# Substitutions in a nanobody against a bacterial DUF2190 family protein

Target sequence: MSYQPGDRFTEVAGADLSTKRYHIVKLNTDGQVVLASAATDAIIGVLDNEPKQGEVAEVVTANGQGTFRVKAANATIAKDAFITTDANGKAVATTTTGNRVIGRAVRAFAANEIGEYIKANEKY

Starting nanobody (VHH): QVQLVESGGSLVQPGGSLRLSCAASGRTSSLKSMGWFRQAPGKEREFVAAILLIIGVPNYADSAKGRFTLSRDNTKNTVYLQMNSLKPDDTAVYYCAAFLRHLLEPPWESVDYWGQGTQVTVSS

Predicted complex (target, then binder):
């Protein structure tokens, strides 16, 4: 039914993201990739390279299937918790209806760890 | 050239639901995003929702969040706006919009193609 473009989305980085691999991202008003900053943002996925501003950002898409990596914020995330973004594009657990999610933790994340999530199709 | 055709506008009572459709035809492979704007009498045209066509990630104006759901059907080049819990303030002409860029927070000035509009009236 839906169009399936694969696991990757590419667009120009709208900020210096060279230290932000595995952070959660959105599009700015010009359609360029920037860090997500709120759990209700239109999250497009997780950054999977280190682009400078104006270079191509490679994004693991929020929709679709598979297991991928994300940078946890300064808090632990329990196994199976749904994952959204904090103010800095880092993963935090959420149980709040209406929050946008990238998936669920495959195993517990330590604070500031790059952990694994499986894309989950909880709709918000 | 791209043509957008809306359908589904109707008169409904407060609390009711409607589903709007917008079918795109012509050179649709160039489109990156589609969405909806609305215009009430005497008001400026305002953003309602937009969706990235390639990955299906939607974004909503604050007035639509929680009540409206935007989706797409890749096989029909069509987007749908499911409108629930309708209020008299939702009364407007709803316009389909399409974009040649990946835009999710667009001002109306950035729209590349407009539909003709479909009237939604919420009244007892």
């Amino acid at each position: 039914m839906s169009y399936q473009p694969g696991d990757r989305f590419t667009e120009v980085a709208g900020a210096d993201l060279s230290t932000k691999r595995y952070h959660i991202v959105k599009l700015n008003t010009d359609g360029q990739v920037v860090l997500a900053s709120a759990a209700t943002d239109a999250i497009i996925g997780v950054l999977d390279n280190e682009p400078k501003q104006g270079e191509v950002a490679e994004v693991v898409t929020a929709n679709g299937q598979g297991t991928f990596r994300v940078k946890a914020a300064n808090a632990t995330i329990a196994k199976d918790a749904f994952i959204t973004t904090d103010a800095n594009g880092k993963a935090v657990a959420t149980t709040t209806t209406g929050n946008r999610v990238i998936g669920r933790a495959v195993r517990a994340f330590a604070a500031n760890e790059i952990g694994e999530y499986i894309k989950a199709n909880e709709k918000y | 050239q791209v043509q957008l055709v809306e359908s589904g506008g109707s008169l409904v009572q407060p609390g009711g639901s409607l589903r709007l459709s917008c079918a795109a035809s012509g050179r649709t492979s160039s489109l990156k995003s589609m969405g909806w704007f609305r215009q009430a009498p005497g008001k400026e045209r305002e953003f309602v929702a937009a969706i990235l066509l390639i990955i299906g990630v939607p974004n909503y104006a604050d007035s639509a969040k929680g009540r409206f759901t935007l989706s797409r059907d890749n096989t029909k080049n069509t987007v749908y706006l499911q409108m629930n819990s309708l209020k008299p303030d939702d009364t407007a002409v709803y316009y389909c919009a399409a974009f040649l860029r990946h835009l999710l927070e667009p001002p109306w000035e950035s729209v590349d193609y407009w539909g003709q509009g479909t009237q939604v009236t919420v009244s007892s």

The site combined target strand residues, including Phe9, Glu11, Leu27, Ile44 and Thr61, with loop residues such as Thr29, Asp30, Ala42, Asn63 and Arg100. The starting binder met it mainly through CDR2, where Leu52, Ile54, Ile55 and Val57 made nonpolar contacts, while His102 and Leu103 of CDR3 reached the target's Glu11 and Asp30, respectively.

All structures and binding outcomes here were computed, and none was measured. Each mutant was compared with the parent sequence, meaning the best design up to that point. Numbering runs sequentially along each chain and follows no antibody scheme.

## I55T/L103Y/L104F

Benchmarked against the parent sequence, I55T/L103Y/L104F ranked far lower for predicted binding. In CDR2, Ile55 had rested against the target's Ile44 and Thr61, while in CDR3, Leu103 met target Asp30 and Leu104 grazed target Ala42. The mutant could not be placed reliably. Lost nonpolar surface at position 55 or crowding by the new aromatic rings may have been responsible.

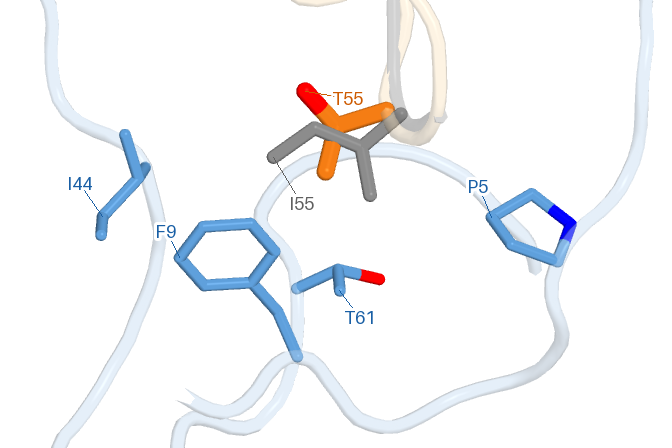
I55T overlaid on the parent's pose near target Phe9, Ile44 and Thr61, with the old side chain gray, the new one orange and target residues blue. Each close-up shows one of several predicted models, with close polar atoms joined by dashes; the text counts only contacts that most of the models share.

## L52F/P58S/E105D

L52F/P58S/E105D probably left the binder holding the target much less tightly, according to the prediction. Binder Leu52 had contacted target Leu27, the Pro58 backbone had hydrogen-bonded to target Arg100, and Glu105 had brushed target Thr29. No dependable binding mode emerged, so added bulk at position 52 could not be distinguished from a looser CDR2 backbone or the shorter acid.

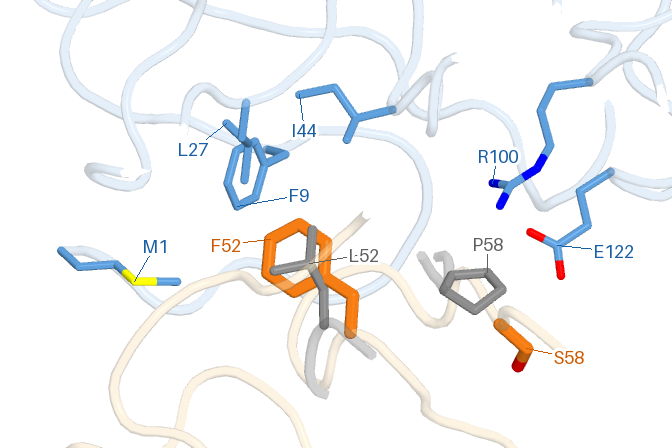
L52F and P58S, with target Phe9, Leu27, Ile44 and Arg100.

## L53R/P58R/L103I

The set L53R/P58R/L103I underperformed the parent sequence in predicted binding. Binder Arg53 lost leucine's marginal contact with target Tyr3, while Arg58 kept the backbone bond to target Arg100 and Ile103 stayed against target Asp30.

The pose shifted, adding a salt bridge from binder Arg101 to Asp30 and a hydrogen bond from binder Asn59 to Arg100. However, binder Ile55 left target Ile44 and Val57 left target Ala42, and the polar gains apparently did not repay that lost packing.

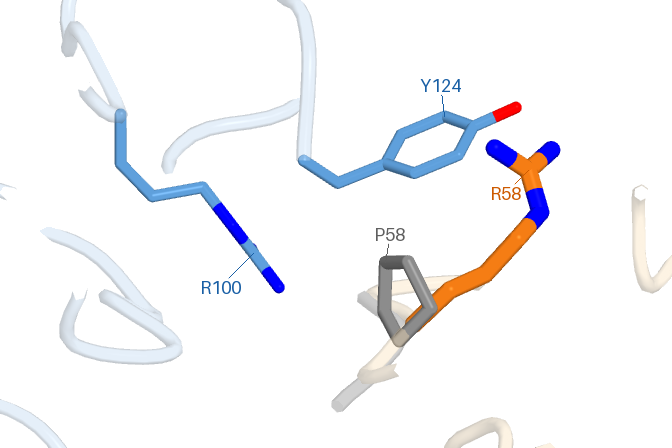
P58R, with target Arg100 and Tyr124.

## L53F

With L53F, computed affinity for the target worsened sharply. This CDR2 leucine had only skimmed target Tyr3, and phenylalanine made no lasting target contact, although binder Ile55 gained one with target Asn63. The contacts did not explain so large a loss.

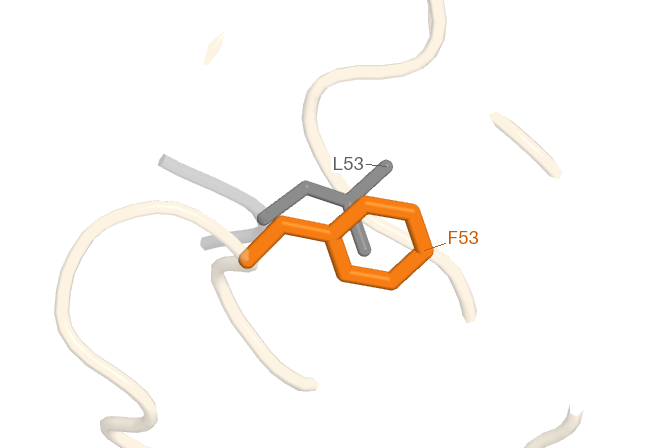
L53F, with no target residue close enough to be drawn.

## G56R/V57K/P58I

The binder carrying G56R/V57K/P58I fell far short of the parent sequence in modelled binding. Gly56 had made no stable target contact, Val57 had lain against the target's Ala42 and Ile44, and Pro58 had supplied the backbone bond to target Arg100. The mutant's position was unresolved. Plausibly, new positive charge suited this largely nonpolar patch poorly, or replacing glycine and proline reshaped CDR2.

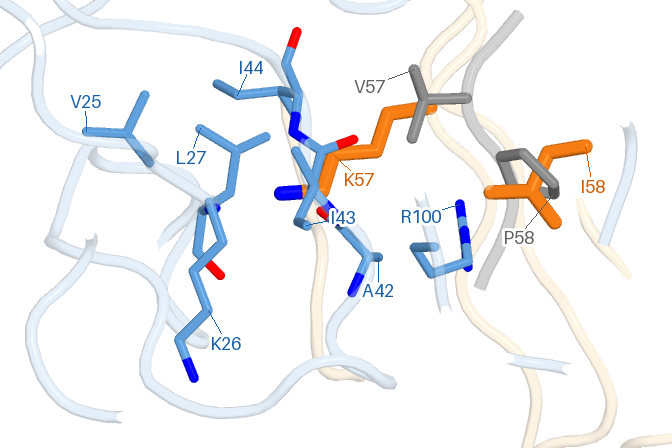
V57K and P58I overlaid on the parent's pose, with target Ala42, Ile44 and Arg100.

## I54S/I55Q/L104V

Compared with the parent sequence, I54S/I55Q/L104V ranked much lower for predicted binding. Binder Ile54 had covered the target's Tyr3 and Phe9, Ile55 its Ile44 and Thr61, and Leu104 the edge of its Ala42. No credible complex was obtained. Making both isoleucines polar removed considerable hydrophobic surface, but no single substitution could be blamed.

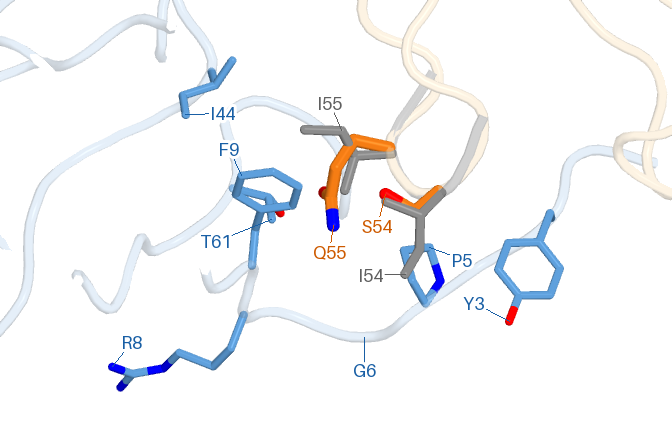
I55Q and I54S overlaid on the parent's pose, with target Tyr3, Phe9, Ile44 and Thr61.

## V57L

V57L was predicted to leave the binder gripping the target more tightly, and this mutant became the parent sequence. Valine had touched the target's Ala42 and Ile44. Leucine kept Ile44 and reached Ala62 and Asn63, suggesting that a longer nonpolar side chain filled this part of the site better.

The pose also moved. Binder Asn59 hydrogen-bonded to target Arg100 as the Pro58 backbone let go of it, binder Lys65 bonded to the target's Gly98 backbone, and binder Leu103 met target Thr29. Binder Ile55 lost contact with Ile44.

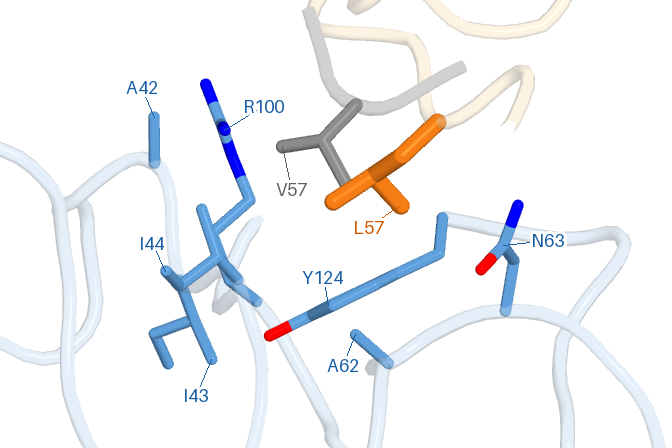
V57L, with target Ala42, Ile44, Ala62 and Asn63.

## L57N

The substitution L57N greatly underperformed the new parent sequence in computed binding. Asparagine exchanged leucine's packing against the target's Ile44, Ala62 and Asn63 for hydrogen bonds to its Ile43 backbone and Arg100. Binder Pro58 also regained its backbone bond to Arg100. Since the two side chains are similar in size, the result suggested that nonpolar contact was worth more here than hydrogen bonding.

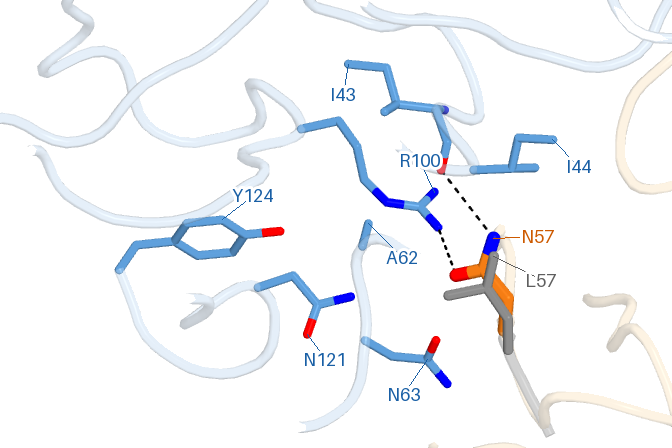
L57N, with target Ile43, Ile44, Asn63 and Arg100.

## L52I/I55L/R101G

Predicted affinity dropped steeply with L52I/I55L/R101G. Binder Leu52 by then touched the target's Phe9 and Leu27, whereas isoleucine reached only Leu27. Leu55 preserved isoleucine's contacts, but Gly101 gave up the CDR3 salt bridge to target Asp30. The pose shifted, and binder Leu57 lost the target's Ala62 and Asn63. Any of these losses could have contributed.

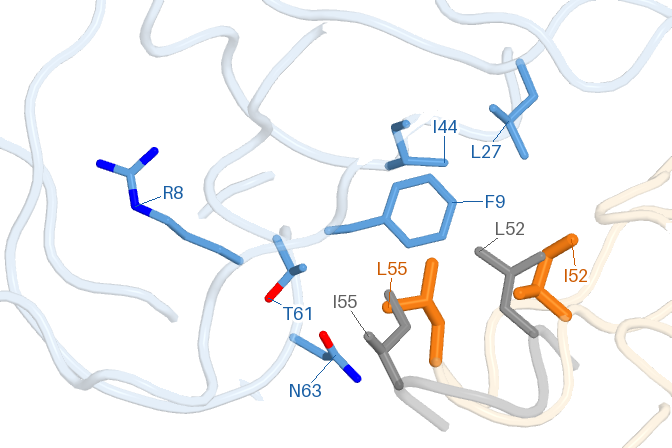
I55L and L52I, with target Phe9, Leu27, Thr61 and Asn63.

## I54S/L100N

The binder carrying I54S/L100N outperformed the parent sequence in predicted binding and replaced it. Ser54 kept only a trace of isoleucine's contact with target Phe9, and binder position 100, in CDR3, had no persistent target contact with either side chain.

Elsewhere, binder His102 gained target Leu27, and binder Glu105 no longer sat close to the like-charged target Asp41. Binder Leu57 lost target Ala62, and Lys65 lost its hydrogen bond. Relief of repulsion may have helped, but the substituted residues' own contacts did not account for the gain.

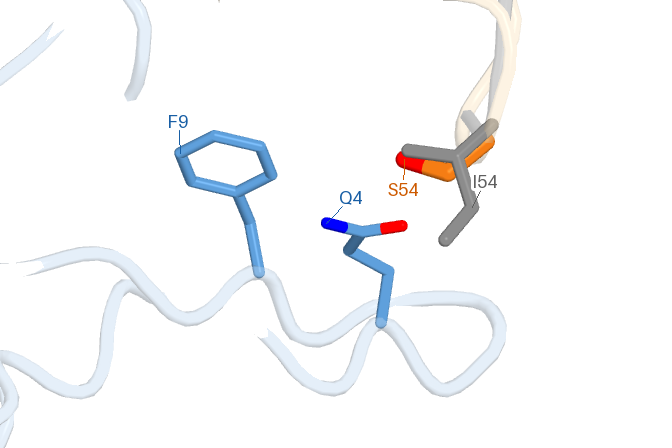
I54S, with target Gln4 and Phe9.

## L57T

Set against the parent sequence, L57T ranked far lower for modelled binding. Leucine had nestled against the target's Ile44 and Asn63, while the shorter, more polar threonine only brushed its Ile43, Ile44 and Arg100. The binder also lost hydrogen bonds from Asn59 to target Arg100 and from Arg101 to the target's Thr29 backbone. As with asparagine, weaker nonpolar packing was the likely cause.

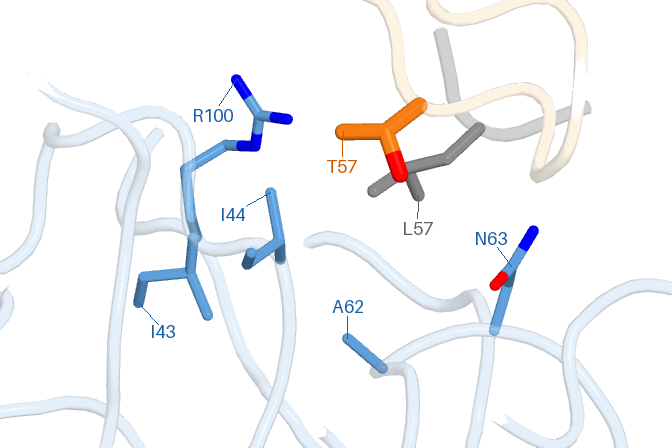
L57T, with target Ile43, Ile44, Asn63 and Arg100.

## H102S/P107T/E109K

H102S/P107T/E109K was expected to tighten binding, and it became the parent sequence. In CDR3, His102 had contacted the target's Phe9 and Leu27 and hydrogen-bonded to its Glu11. Serine retained only Leu27, and binder positions 107 and 109 had no consistent target contact before or after.

Binder Lys32, in CDR1, now formed a salt bridge with Glu11, while Leu104 left target Ala42. The smaller serine may have made room for the lysine, although the distant substitutions could also have contributed through loop shape or charge.

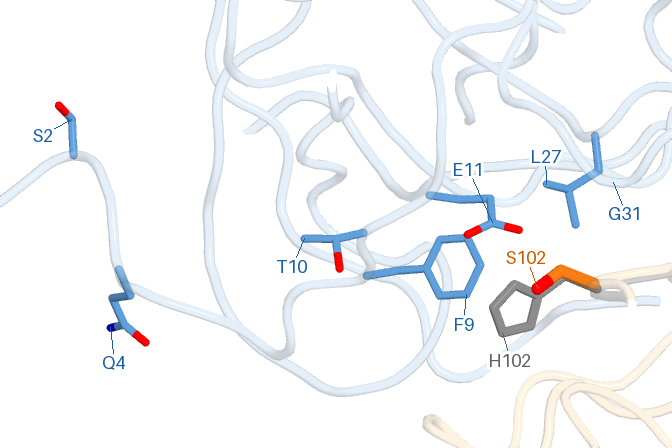
H102S, with target Phe9, Glu11 and Leu27.

## S102V/L103Q/E105R

The set S102V/L103Q/E105R stood far below the parent sequence in predicted binding. Val102 touched more of the target than serine had, adding Phe9, Glu11 and Gly31. Binder Gln103 and Arg105 replaced packing against the target's Thr29 and Ala42 with hydrogen bonds to its Thr29 and Thr40 backbones.

The salt bridge from binder Lys32 to Glu11 disappeared, as did binder Arg101's contact with target Asp30. This fitted the idea that Lys32 needed room beside position 102, without isolating it.

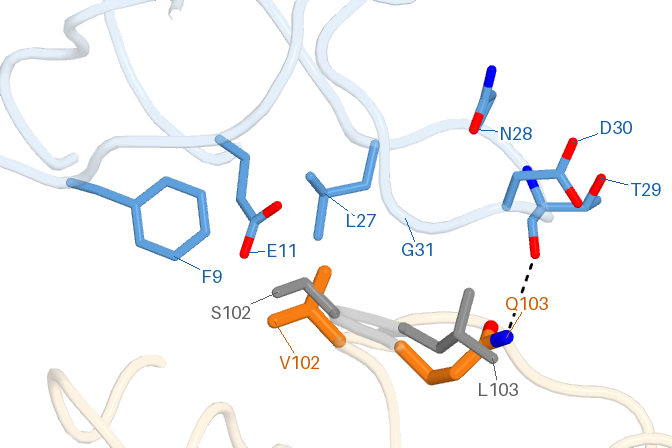
S102V and L103Q, with target Phe9, Glu11, Leu27 and Thr29.

## I55W/N59F

With I55W/N59F, computed affinity declined. Binder Trp55 spread across the target from Asp7 through Phe9 to Ile44 and Val59 through Thr61, but lacked Ile55's backbone bond to target Asn63. Binder Phe59 lay against the target's Ala42 and Arg100 without asparagine's hydrogen bond, and Leu57 lost Asn63. Broader contact and new backbone bonds elsewhere apparently did not make up for these losses.

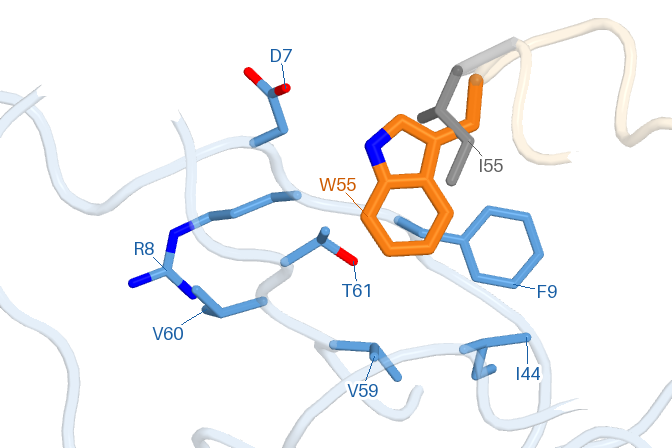
I55W, with target Arg8, Phe9, Ile44 and Thr61.

## P58W/N59I/R101N

The binder carrying P58W/N59I/R101N trailed the parent sequence badly in predicted binding. Pro58 had lightly touched target Tyr124, Asn59 had hydrogen-bonded to target Arg100, and Arg101 had leaned on target Asp30. The modelling found no trustworthy arrangement for the mutant. Isoleucine's side chain could not have made that hydrogen bond, and asparagine lacked arginine's reach and charge, but the causes remained entangled.

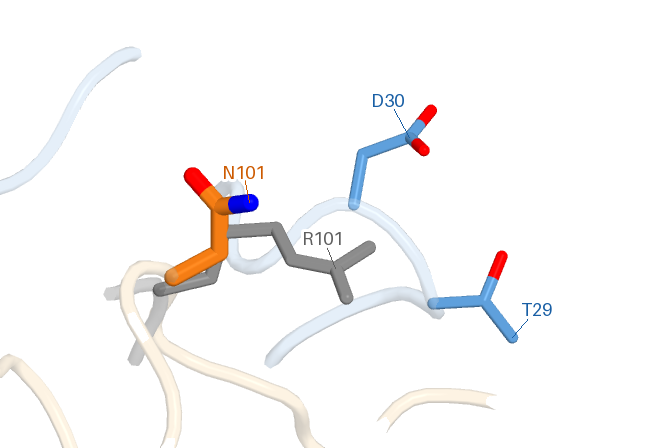
R101N overlaid on the parent's pose, with target Thr29 and Asp30.

## S54I

Benchmarked against the parent sequence, S54I ranked about equally for predicted binding and was not adopted. Restoring isoleucine turned a glancing contact with target Phe9 back into a full one, to no evident benefit. Position 54 therefore seemed tolerant, hinting that the earlier gain from I54S/L100N owed more to L100N, which was never tested alone.

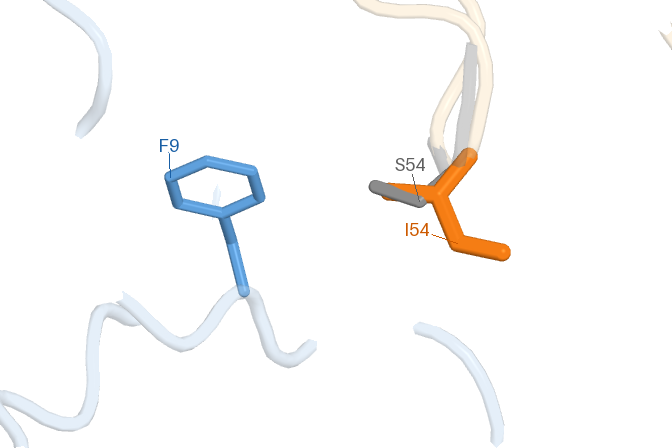
S54I, with target Phe9.

## L52F

L52F alone was predicted to leave the binder far more weakly bound. Leucine had fitted against the target's Phe9 and Leu27, whereas the phenylalanine mutant had no convincing placement. The rigid ring was probably too large for this spot, which could also explain the earlier result for L52F/P58S/E105D.

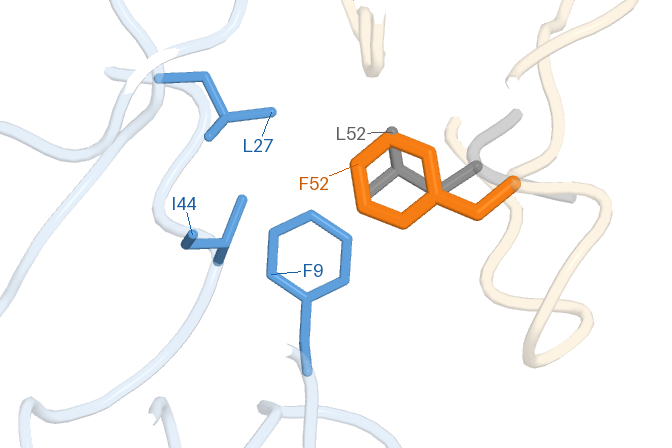
L52F, with target Phe9, Leu27 and Ile44.

## L52E/N59S

The pair L52E/N59S underperformed the parent sequence by a wide margin in modelled binding, and its pose could not be established. Glutamate put a charge where leucine had met the target's hydrophobic Phe9 and Leu27, and serine may have been too short to replace Asn59's bond to target Arg100. Either could have caused the loss.

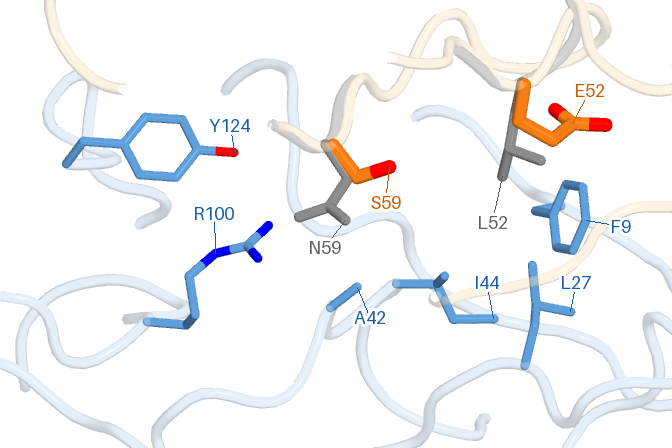
L52E and N59S overlaid on the parent's pose, with target Phe9, Leu27, Ala42 and Arg100.

## The best design and what the target wants

The best design carried V57L, I54S/L100N and H102S/P107T/E109K. It ranked far above the start for predicted binding, with a confidently modelled interface.

Final sequence: QVQLVESGGSLVQPGGSLRLSCAASGRTSSLKSMGWFRQAPGKEREFVAAILLSIGLPNYADSAKGRFTLSRDNTKNTVYLQMNSLKPDDTAVYYCAAFNRSLLEPTWKSVDYWGQGTQVTVSS

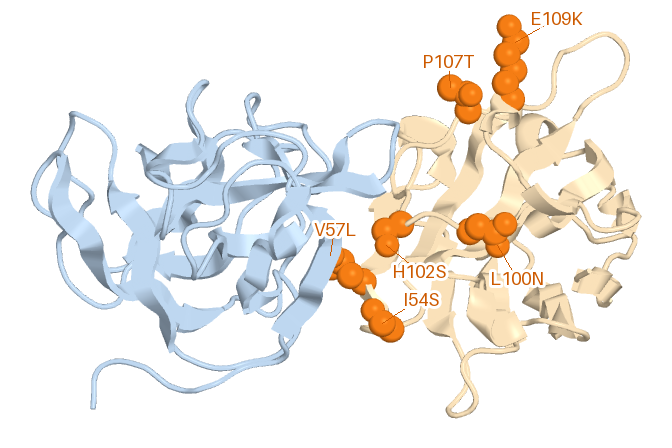
The whole final complex, with the target pale blue, the binder pale orange and side chains that differ from the start as orange spheres.

The predictions favored an aliphatic core in CDR2: Leu52 against the target's Phe9 and Leu27, Ile55 against its Phe9 and Thr61 with a backbone bond to Asn63, and Leu57 against its Ile44 and Asn63. The evidence was clearest at position 57, where leucine beat valine, asparagine and threonine. Ile55 was only ever replaced in combination, and position 54 accepted serine or isoleucine.

Around that core, the favored design paired binder Asn59 with target Arg100, Lys32 with target Glu11, and Arg101 with target Asp30, and kept a small serine at position 102. Binder Leu103 and Glu105 touched the target's Thr29 and Ala42, while framework Tyr60 and Lys65 met its Tyr124. None of these roles was isolated by a single substitution.

The predictions argued against phenylalanine at binder positions 52 and 53, polar side chains at 57 and, more tentatively, polar or charged ones at 52 and 55. Extra hydrogen bonds or broader contact were not favored when they cost the core packing or the existing polar pairs.